Biochemist: The target is a DUF4157 domain-containing protein from Leptospira, possibly just one domain of it: MVSVIGSRRCTYEKKKPLLANLDFGCFPGMIAFSCGASYEEIHKSFEKNSPWQVGLESHKEAIEKCFGLGCKSVVANAKTGKVTLCFYIILKDFSFRRDDHIAILAHEITHINQFYLKDILDRNREFEAEAHLHTHIMIQCLKELRKWKR

The starting minibinder is: GLTMTVEEFFEEAERAREEIKEERERIKGYPRLVAGVAVKIKYDKNGKIDWMIINTFYYILPN

Predicted starting complex, target first:
Amino acid sequence: MVSVIGSRRCTYEKKKPLLANLDFGCFPGMIAFSCGASYEEIHKSFEKNSPWQVGLESHKEAIEKCFGLGCKSVVANAKTGKVTLCFYIILKDFSFRRDDHIAILAHEITHINQFYLKDILDRNREFEAEAHLHTHIMIQCLKELRKWKR
Amino acid sequence: GLTMTVEEFFEEAERAREEIKEERERIKGYPRLVAGVAVKIKYDKNGKIDWMIINTFYYILPN
Repeated sequence: MVSVIGSRRCTYEKKKPLLANLDFGCFPGMIAFSCGASYEEIHKSFEKNSPWQVGLESHKEAIEKCFGLGCKSVVANAKTGKVTLCFYIILKDFSFRRDDHIAILAHEITHINQFYLKDILDRNREFEAEAHLHTHIMIQCLKELRKWKR
Repeated sequence: GLTMTVEEFFEEAERAREEIKEERERIKGYPRLVAGVAVKIKYDKNGKIDWMIINTFYYILPN
């Protein structure tokens, strides 16, 4: 009993990655959010040969090098012409006690908003929408991170 | 939905490249910040184009 419990606690303390889907609220679209996940773990979380998996492959080097990454892939199926906009927020680690970690997260959300508003909305006429999206995405990220750190 | 021909894809890729050039100028004073764009074509097993991808990214280098 004790050795099995101890092993399970040690195995439980191995870095289980955070992998979550976020949304833009009442606006269309999705963000693939991860923390503490290797490239391989993020890649496998998507359906095989989906636009999300295909789009991620071009970011492999950045994912392996960076502490925080906010990125967009415009993924077009060449046979149908159908386009999928894939947004990713990827953190290597996160602690609520680190101001620099919180700042990095806010920074990456800002980039996602910049990408999103350029593609979907006229940024110059939608200042309040930009602020609401930032707040909405940040709240979702923090909710997932709290669950992950428990 | 959103659709794109091969010609429209390359036009969008050029627009993305120009946008990133402008962003790199804006972030010049912050050496840990990286902005970039990458364009990738994936082929199927028969050598035909399968996927066309434009990747735009901002990341923070570790200390």

Structural biologist: All the structures and binding outcomes here are computed, with none measured.

Biochemist: Rate the binder mutant Leu2Ile/Lys40Ile/Ile54Pro as positive, negative or null for affinity.

Structural biologist: Strongly negative in the prediction, with no reliable bound arrangement. In the starting design, loop residue Leu2 touches the target's Val83 and Leu85, and Lys40, in the binder's first strand, grazes the target's Glu57 and Ser58. Ile54, in the second strand, makes a backbone hydrogen bond with the target's Val74. Proline has no backbone NH and could disrupt that pairing, but this mutant cannot separate the replacements. The start remains our working design.

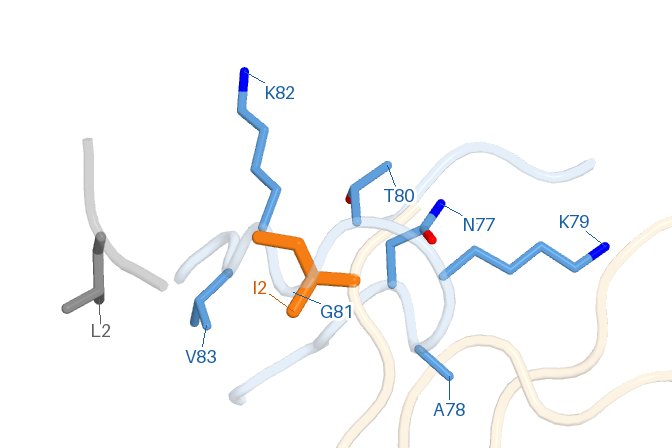
Leu2Ile, with the mutant overlaid on the earlier pose near target residues Asn77 to Val83, showing the old side chain in gray, the new in orange and the target in blue. Dashes in these pictures mark polar contacts in a single prediction; the discussion ignores those that don't recur across predictions.

Biochemist: Tell me whether Thr56Phe improves affinity.

Structural biologist: No, predicted affinity is steady. This second-strand residue keeps its backbone hydrogen bond with the target's Lys72 and its contact with Phe115. The larger ring also lies against the target's Lys72 and Val74, so there seems to be room, but filling it brings no clear benefit. Thr56 stays.

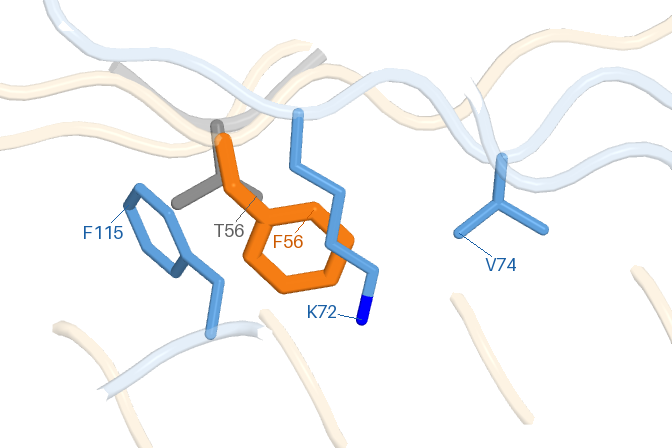
Thr56Phe beside target residues Lys72, Val74 and Phe115.

Biochemist: Is it true that Ile60Thr would leave binding unaffected?

Structural biologist: Yes, essentially unaffected in the model. At the end of the second strand, Ile60 rests against the target's helical Ile104 and His107. The smaller, polar threonine loses those contacts, and the binder's Glu12 comes near the target's like-charged Asp119. Backbone bonding to the target's Phe67 and Gly68 survives and may matter more. We keep isoleucine.

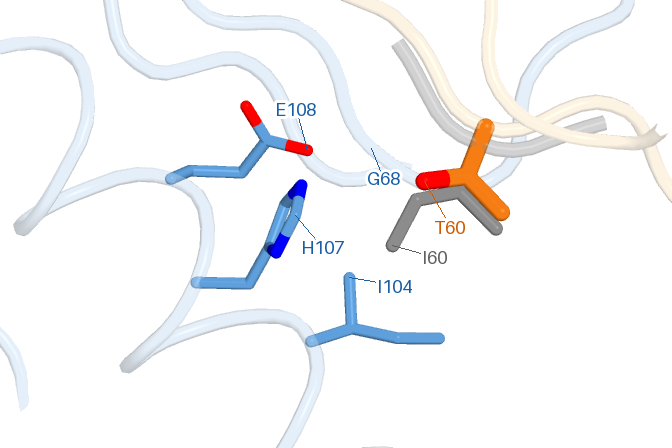
Ile60Thr with target residues Gly68, Ile104, His107 and Glu108.

Biochemist: Should I expect Glu23Ile/Met52Glu/Ile60Leu to boost binding?

Structural biologist: No, expect a steep decline, with no dependable complex predicted. Glu23, in the binder's helix, has no consistent target contact to lose. Second-strand Met52 bonds to the backbone of the target's Ala76 and touches Ala76 and Ala78, a nonpolar patch that may suit glutamate poorly. Leucine could also fit differently at position 60. Any of the replacements might contribute, and none is kept.

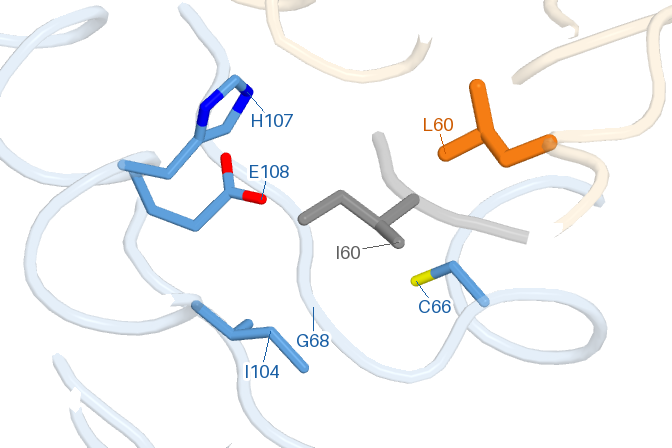
Ile60Leu, overlaid on the earlier pose, with target residues Cys66, Gly68, Ile104, His107 and Glu108.

Biochemist: How would you rate Ile54Leu: positive, negative or null?

Structural biologist: Positive, most likely, and it becomes the working design. The backbone hydrogen bond with the target's Val74 persists, while the changes appear elsewhere. The binder's Val6 gains contact with the target's Ala78, and its Asn55 with Cys71. The binder's Lys42 loses a salt bridge to the target's Glu57, and its Trp51 loses contact with Val54. Moving the side chain's branch away from the backbone may let the binder settle differently, though the local contacts don't explain the gain.

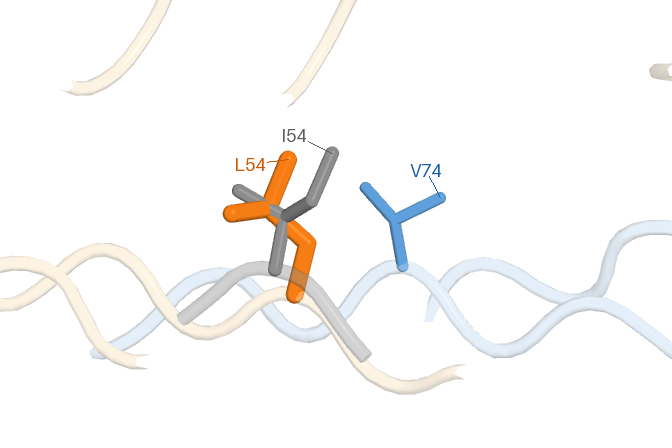
Ile54Leu beside the target's Val74.

Biochemist: Does Lys48Glu improve affinity?

Structural biologist: No, predicted affinity drops, so Lys48 stays. This loop lysine has no persistent target contact, and glutamate only brushes the target's Lys79. Opposite charges might be expected to attract, but no salt bridge forms between them. The contacts leave the decline unexplained.

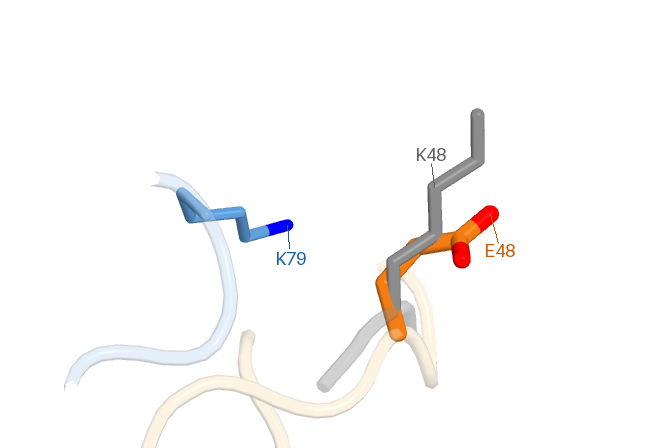
Lys48Glu near the target's Lys79.

Biochemist: Would Lys40Thr/Lys42Ile/Phe57Val leave binding unaffected?

Structural biologist: No, predicted binding rises, and this is the new working design. In the first strand, Lys40 by now touches the target's Val54 and forms a salt bridge with Glu57; threonine gives those up and sits against Gly55. Lys42 only skims the target's Trp52 and Val54, whereas isoleucine nestles against Pro51 and Val54. In the second strand, Val57 keeps phenylalanine's contacts with the target's His59 and Cys71, while the binder's Met52 loses its side-chain contact with Ala76. Compact, uncharged side chains may suit this largely nonpolar helical surface better than lysines, but the credit belongs to the set.

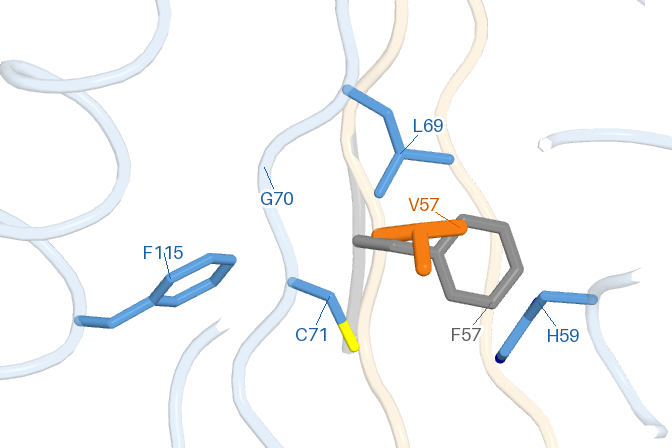
Phe57Val with target residues His59, Leu69, Gly70, Cys71 and Phe115.

Biochemist: Is a boost likely from Val6Ala?

Structural biologist: No, expect no real change. Val6, in the binder's helix, touches the target's Ala78, and the shorter alanine no longer reaches it consistently. That contact appears dispensable, although it arrived with Ile54Leu. Valine stays.

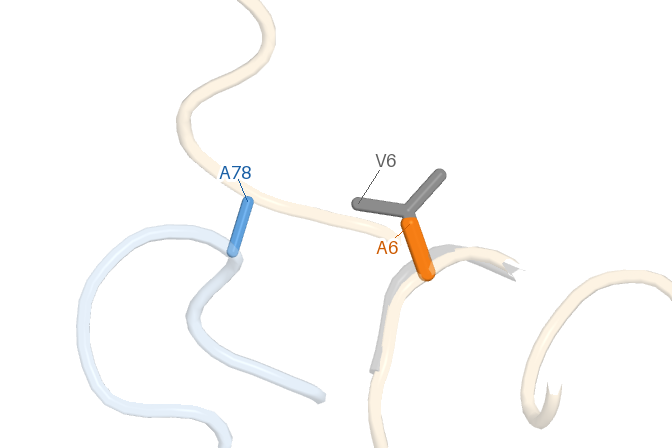
Val6Ala near the target's Ala78.

Biochemist: Is Ile49Leu positive, negative or null for affinity?

Structural biologist: Null, most likely. From the loop before the second strand, either side chain leans on the target's Ala78. They are equally large and similarly hydrophobic, and this contact seems indifferent to branching. We retain Ile49.

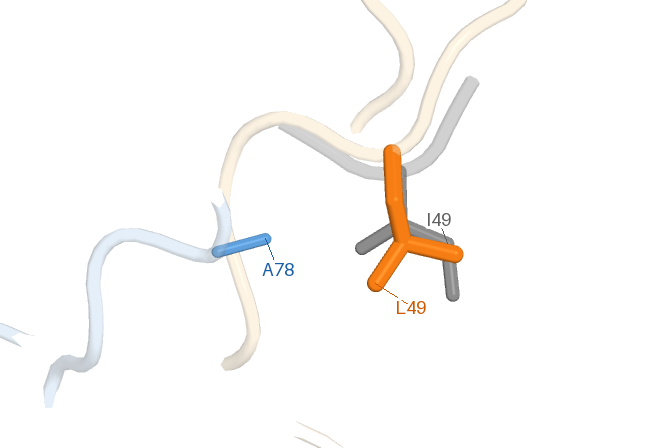
Ile49Leu beside the target's Ala78.

Biochemist: Tell me whether Asp50Val improves affinity.

Structural biologist: No, modelled affinity holds steady, so Asp50 remains. This residue opens the second strand and hydrogen-bonds to the target's Ala78 through its backbone, which valine does too. Elsewhere, the binder's Asp44 loses its salt bridge to the target's Lys79, while its Asn55 gains a hydrogen bond to His59. Those changes may offset each other or simply matter little.

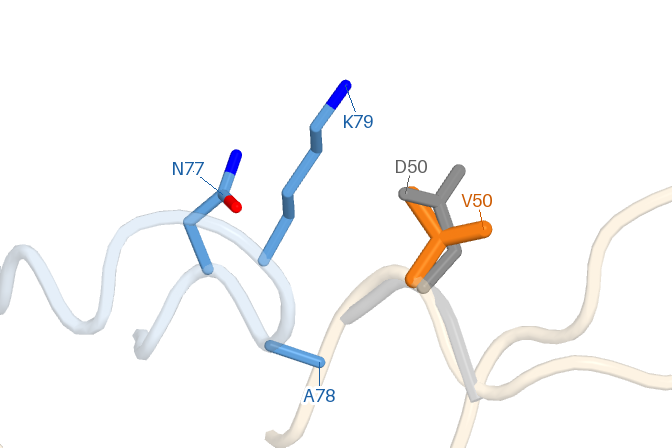
Asp50Val with target residues Asn77, Ala78 and Lys79.

Biochemist: Is it true that Asn55Asp would leave binding unaffected?

Structural biologist: Yes, the prediction is about the same. Midway along the second strand, Asn55 hydrogen-bonds to the target's Ser73 and the backbone of Gly55. Aspartate, lacking the amide donor, trades Gly55 for His59 and still lies against His59, Cys71 and Ser73. The binder's Thr40 gains a hydrogen bond to the target's Ser58, while its Met4 and Val6 lose their side-chain contacts with Val83 and Ala78, respectively. The site seems to accommodate either small polar residue, and we keep asparagine.

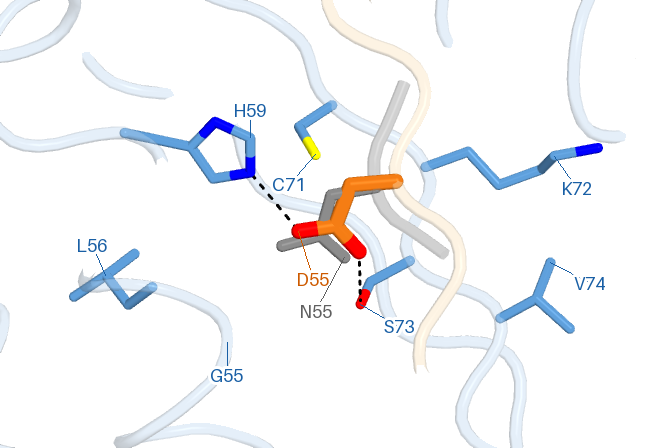
Asn55Asp among target residues Gly55, His59, Cys71 and Ser73.

Biochemist: Should I expect Ile53Thr to boost binding?

Structural biologist: No, expect little change. Both second-strand side chains touch the target's Pro51 and Val75. Threonine branches next to the backbone as isoleucine does and retains a methyl group, which may be enough for this nonpolar spot. Ile53 stays.

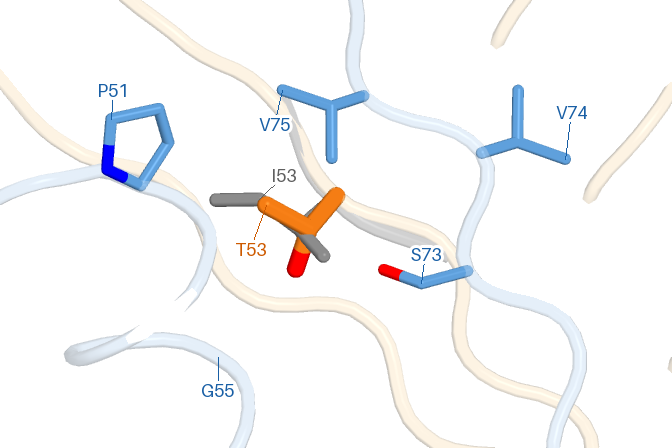
Ile53Thr with target residues Pro51, Gly55 and Val75.

Biochemist: Rate Leu2Tyr as positive, negative or null.

Structural biologist: Probably null, by the prediction. Near the binder's N-terminus, tyrosine reproduces leucine's backbone hydrogen bond and side-chain contact with the target's Val83. The ring finds no additional steady partner, so its bulk seems tolerated but unused. The working design is unchanged.

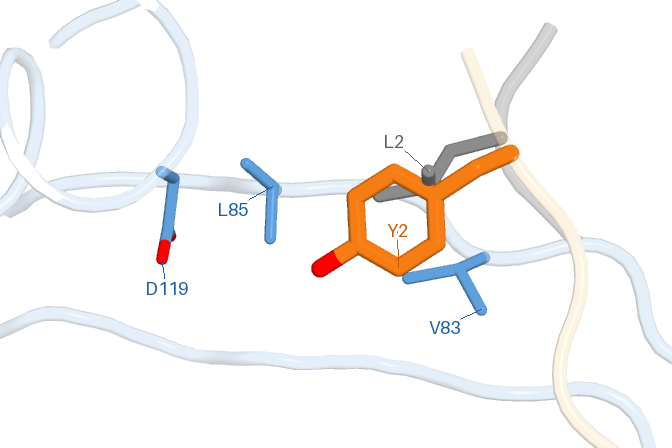
Leu2Tyr with target residues Val83, Leu85 and Asp119.

Biochemist: Does Tyr30Asn/Asn46Asp/Thr56Ile improve affinity?

Structural biologist: No, computed affinity is steady. Loop positions 30 and 46 have no lasting target contact before or after. Ile56 preserves the backbone bond to the target's Lys72 and the contact with Phe115, and the binder's Asn55 gains a hydrogen bond to His59. As with phenylalanine, a more hydrophobic residue at 56 shows no evident advantage. None of these is carried forward.

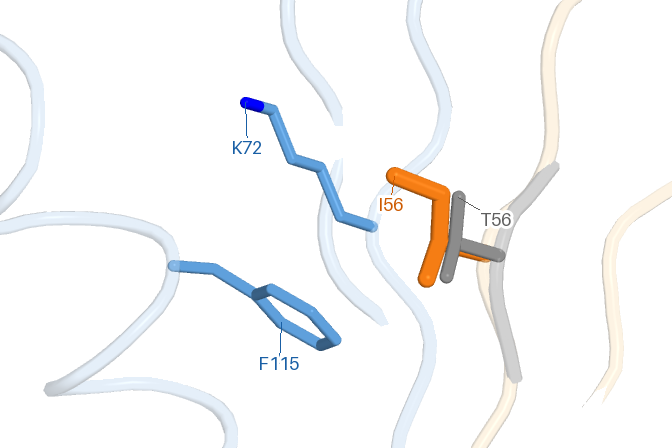
Thr56Ile beside target residues Lys72 and Phe115.

Biochemist: Would Tyr59Glu leave binding unaffected?

Structural biologist: Yes, essentially unaffected in the prediction. Late in the second strand, Tyr59 lies against the target's Ala62, Cys66 and Leu69. Glutamate keeps Ala62 and Leu69, perhaps through its methylene groups, but loses Cys66, and the binder's Leu61 slips away from the target's Lys65. Even a charge seems acceptable here, though we keep tyrosine.

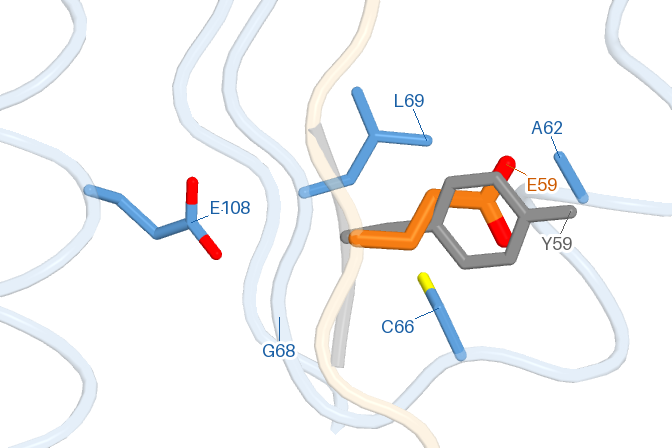
Tyr59Glu with target residues Ala62, Cys66 and Leu69.

Biochemist: Should I expect a boost from Trp51Tyr?

Structural biologist: No, expect about the same binding. Early in the second strand, Trp51 covers the target's Pro51, Val75, Ala76 and Asn77, and tyrosine reaches all but Ala76. The binder's Ile53 picks up the target's Gly55, while its Val6 loses Ala78. A smaller aromatic ring apparently suffices, but tryptophan remains.

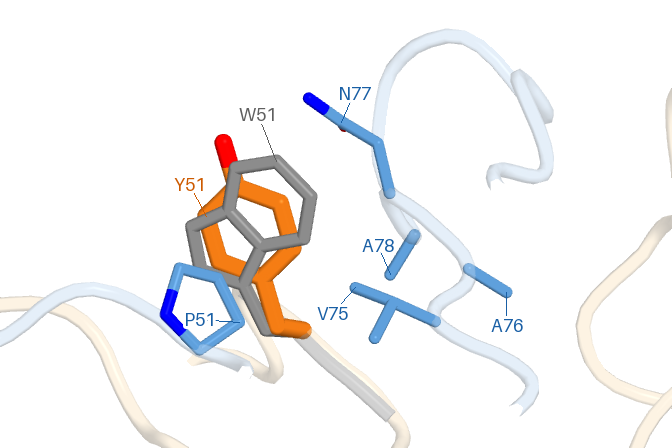
Trp51Tyr with target residues Pro51, Val75, Ala76 and Asn77.

Biochemist: Is Leu2Ile on its own positive, negative or null?

Structural biologist: Null, most likely, so Leu2 stays. Isoleucine keeps both the backbone bond and the nonpolar contact with the target's Val83. This suggests that the large predicted loss with Leu2Ile/Lys40Ile/Ile54Pro comes from the other replacements, although the background now differs.

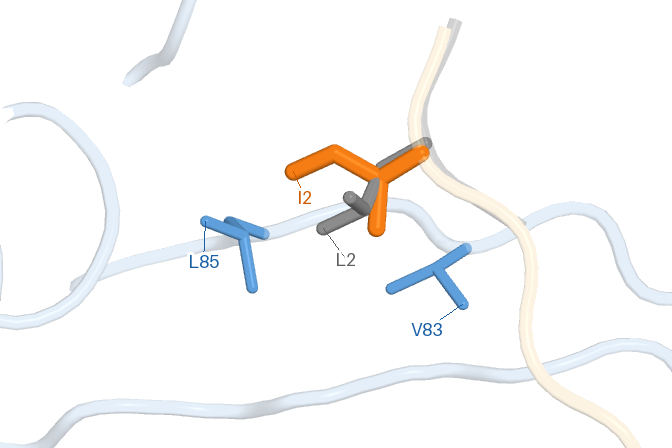
Leu2Ile beside target residues Val83 and Leu85.

Biochemist: Tell me whether Met52Ala improves affinity.

Structural biologist: No, predicted affinity is steady. Alanine gives up methionine's contact with the target's Ala78 but keeps the backbone bond to Ala76. The long side chain therefore looks optional. If Met52Glu contributes to the loss with Glu23Ile/Met52Glu/Ile60Leu, its charge is a likelier cause than the missing methionine. We keep Met52.

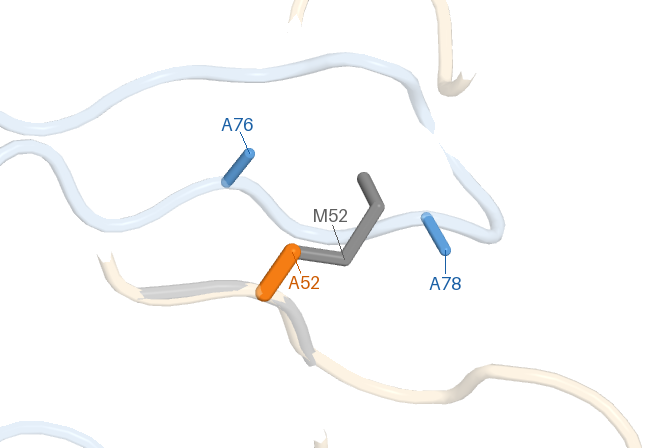
Met52Ala with target residues Ala76 and Ala78.

Biochemist: Is it true that Tyr59Val would leave binding unaffected?

Structural biologist: Yes, the model shows essentially no change, and Tyr59 stays. Valine still touches the target's Cys66 and Leu69 but falls short of Ala62. Together with glutamate, it suggests that this position needs no aromatic ring and that contact with Leu69 survives quite different chemistry.

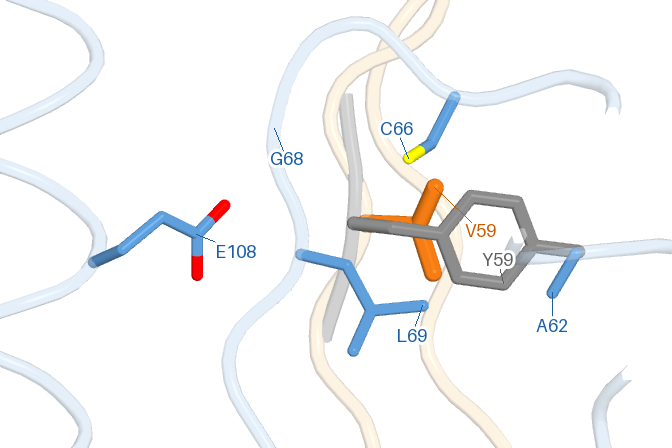
Tyr59Val with target residues Ala62, Cys66 and Leu69.

Biochemist: Which design comes out best overall?

Structural biologist: The one carrying Lys40Thr/Lys42Ile/Ile54Leu/Phe57Val, which has a confidently modelled interface and is predicted to bind far better than the start: GLTMTVEEFFEEAERAREEIKEERERIKGYPRLVAGVAVTIIYDKNGKIDWMILNTVYYILPN

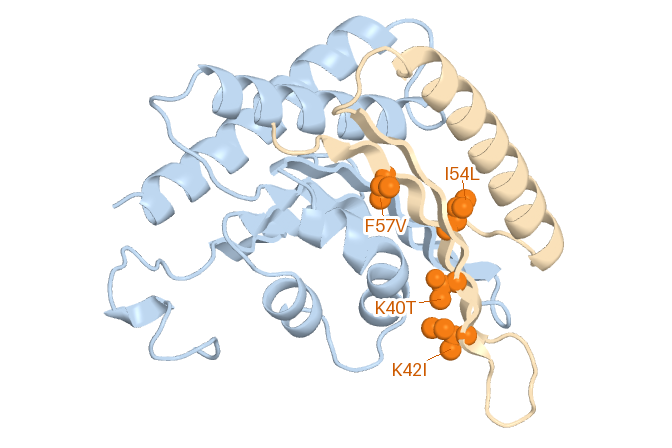
The whole final complex, with the target in pale blue, the binder in pale orange and the side chains that differ from the start as orange spheres.

Biochemist: What does this target want from a binder?

Structural biologist: The predictions favor a strand that pairs with the target's own. Binder positions 50, 52, 54, 56, 58 and 60 make backbone hydrogen bonds along the target's stretch from Ala78 back to Phe67, while positions 2 and 4 add pairing with Val83 and Gly81.

For side chains, they favor leucine over isoleucine at 54 and, as a set, Thr40, Ile42 and Val57 facing the target's helical surface from Pro51 to His59. Either aromatic tried at 51 serves, as does either small polar residue at 55. Positions 2, 6, 49, 50, 52, 53, 56, 59 and 60 each accept some substitution without predicted gain, so extra contact alone is a poor guide. The binder's Tyr58 lies against the target's His111 and Phe115, and its Glu19 forms a salt bridge with Lys118, but neither is varied, so their importance is unknown.

The predictions argue against glutamate at 48 and against the combinations Leu2Ile/Lys40Ile/Ile54Pro and Glu23Ile/Met52Glu/Ile60Leu. By inference, avoid proline within the pairing strand, and be cautious about placing charge against the target's Ala76 and Ala78.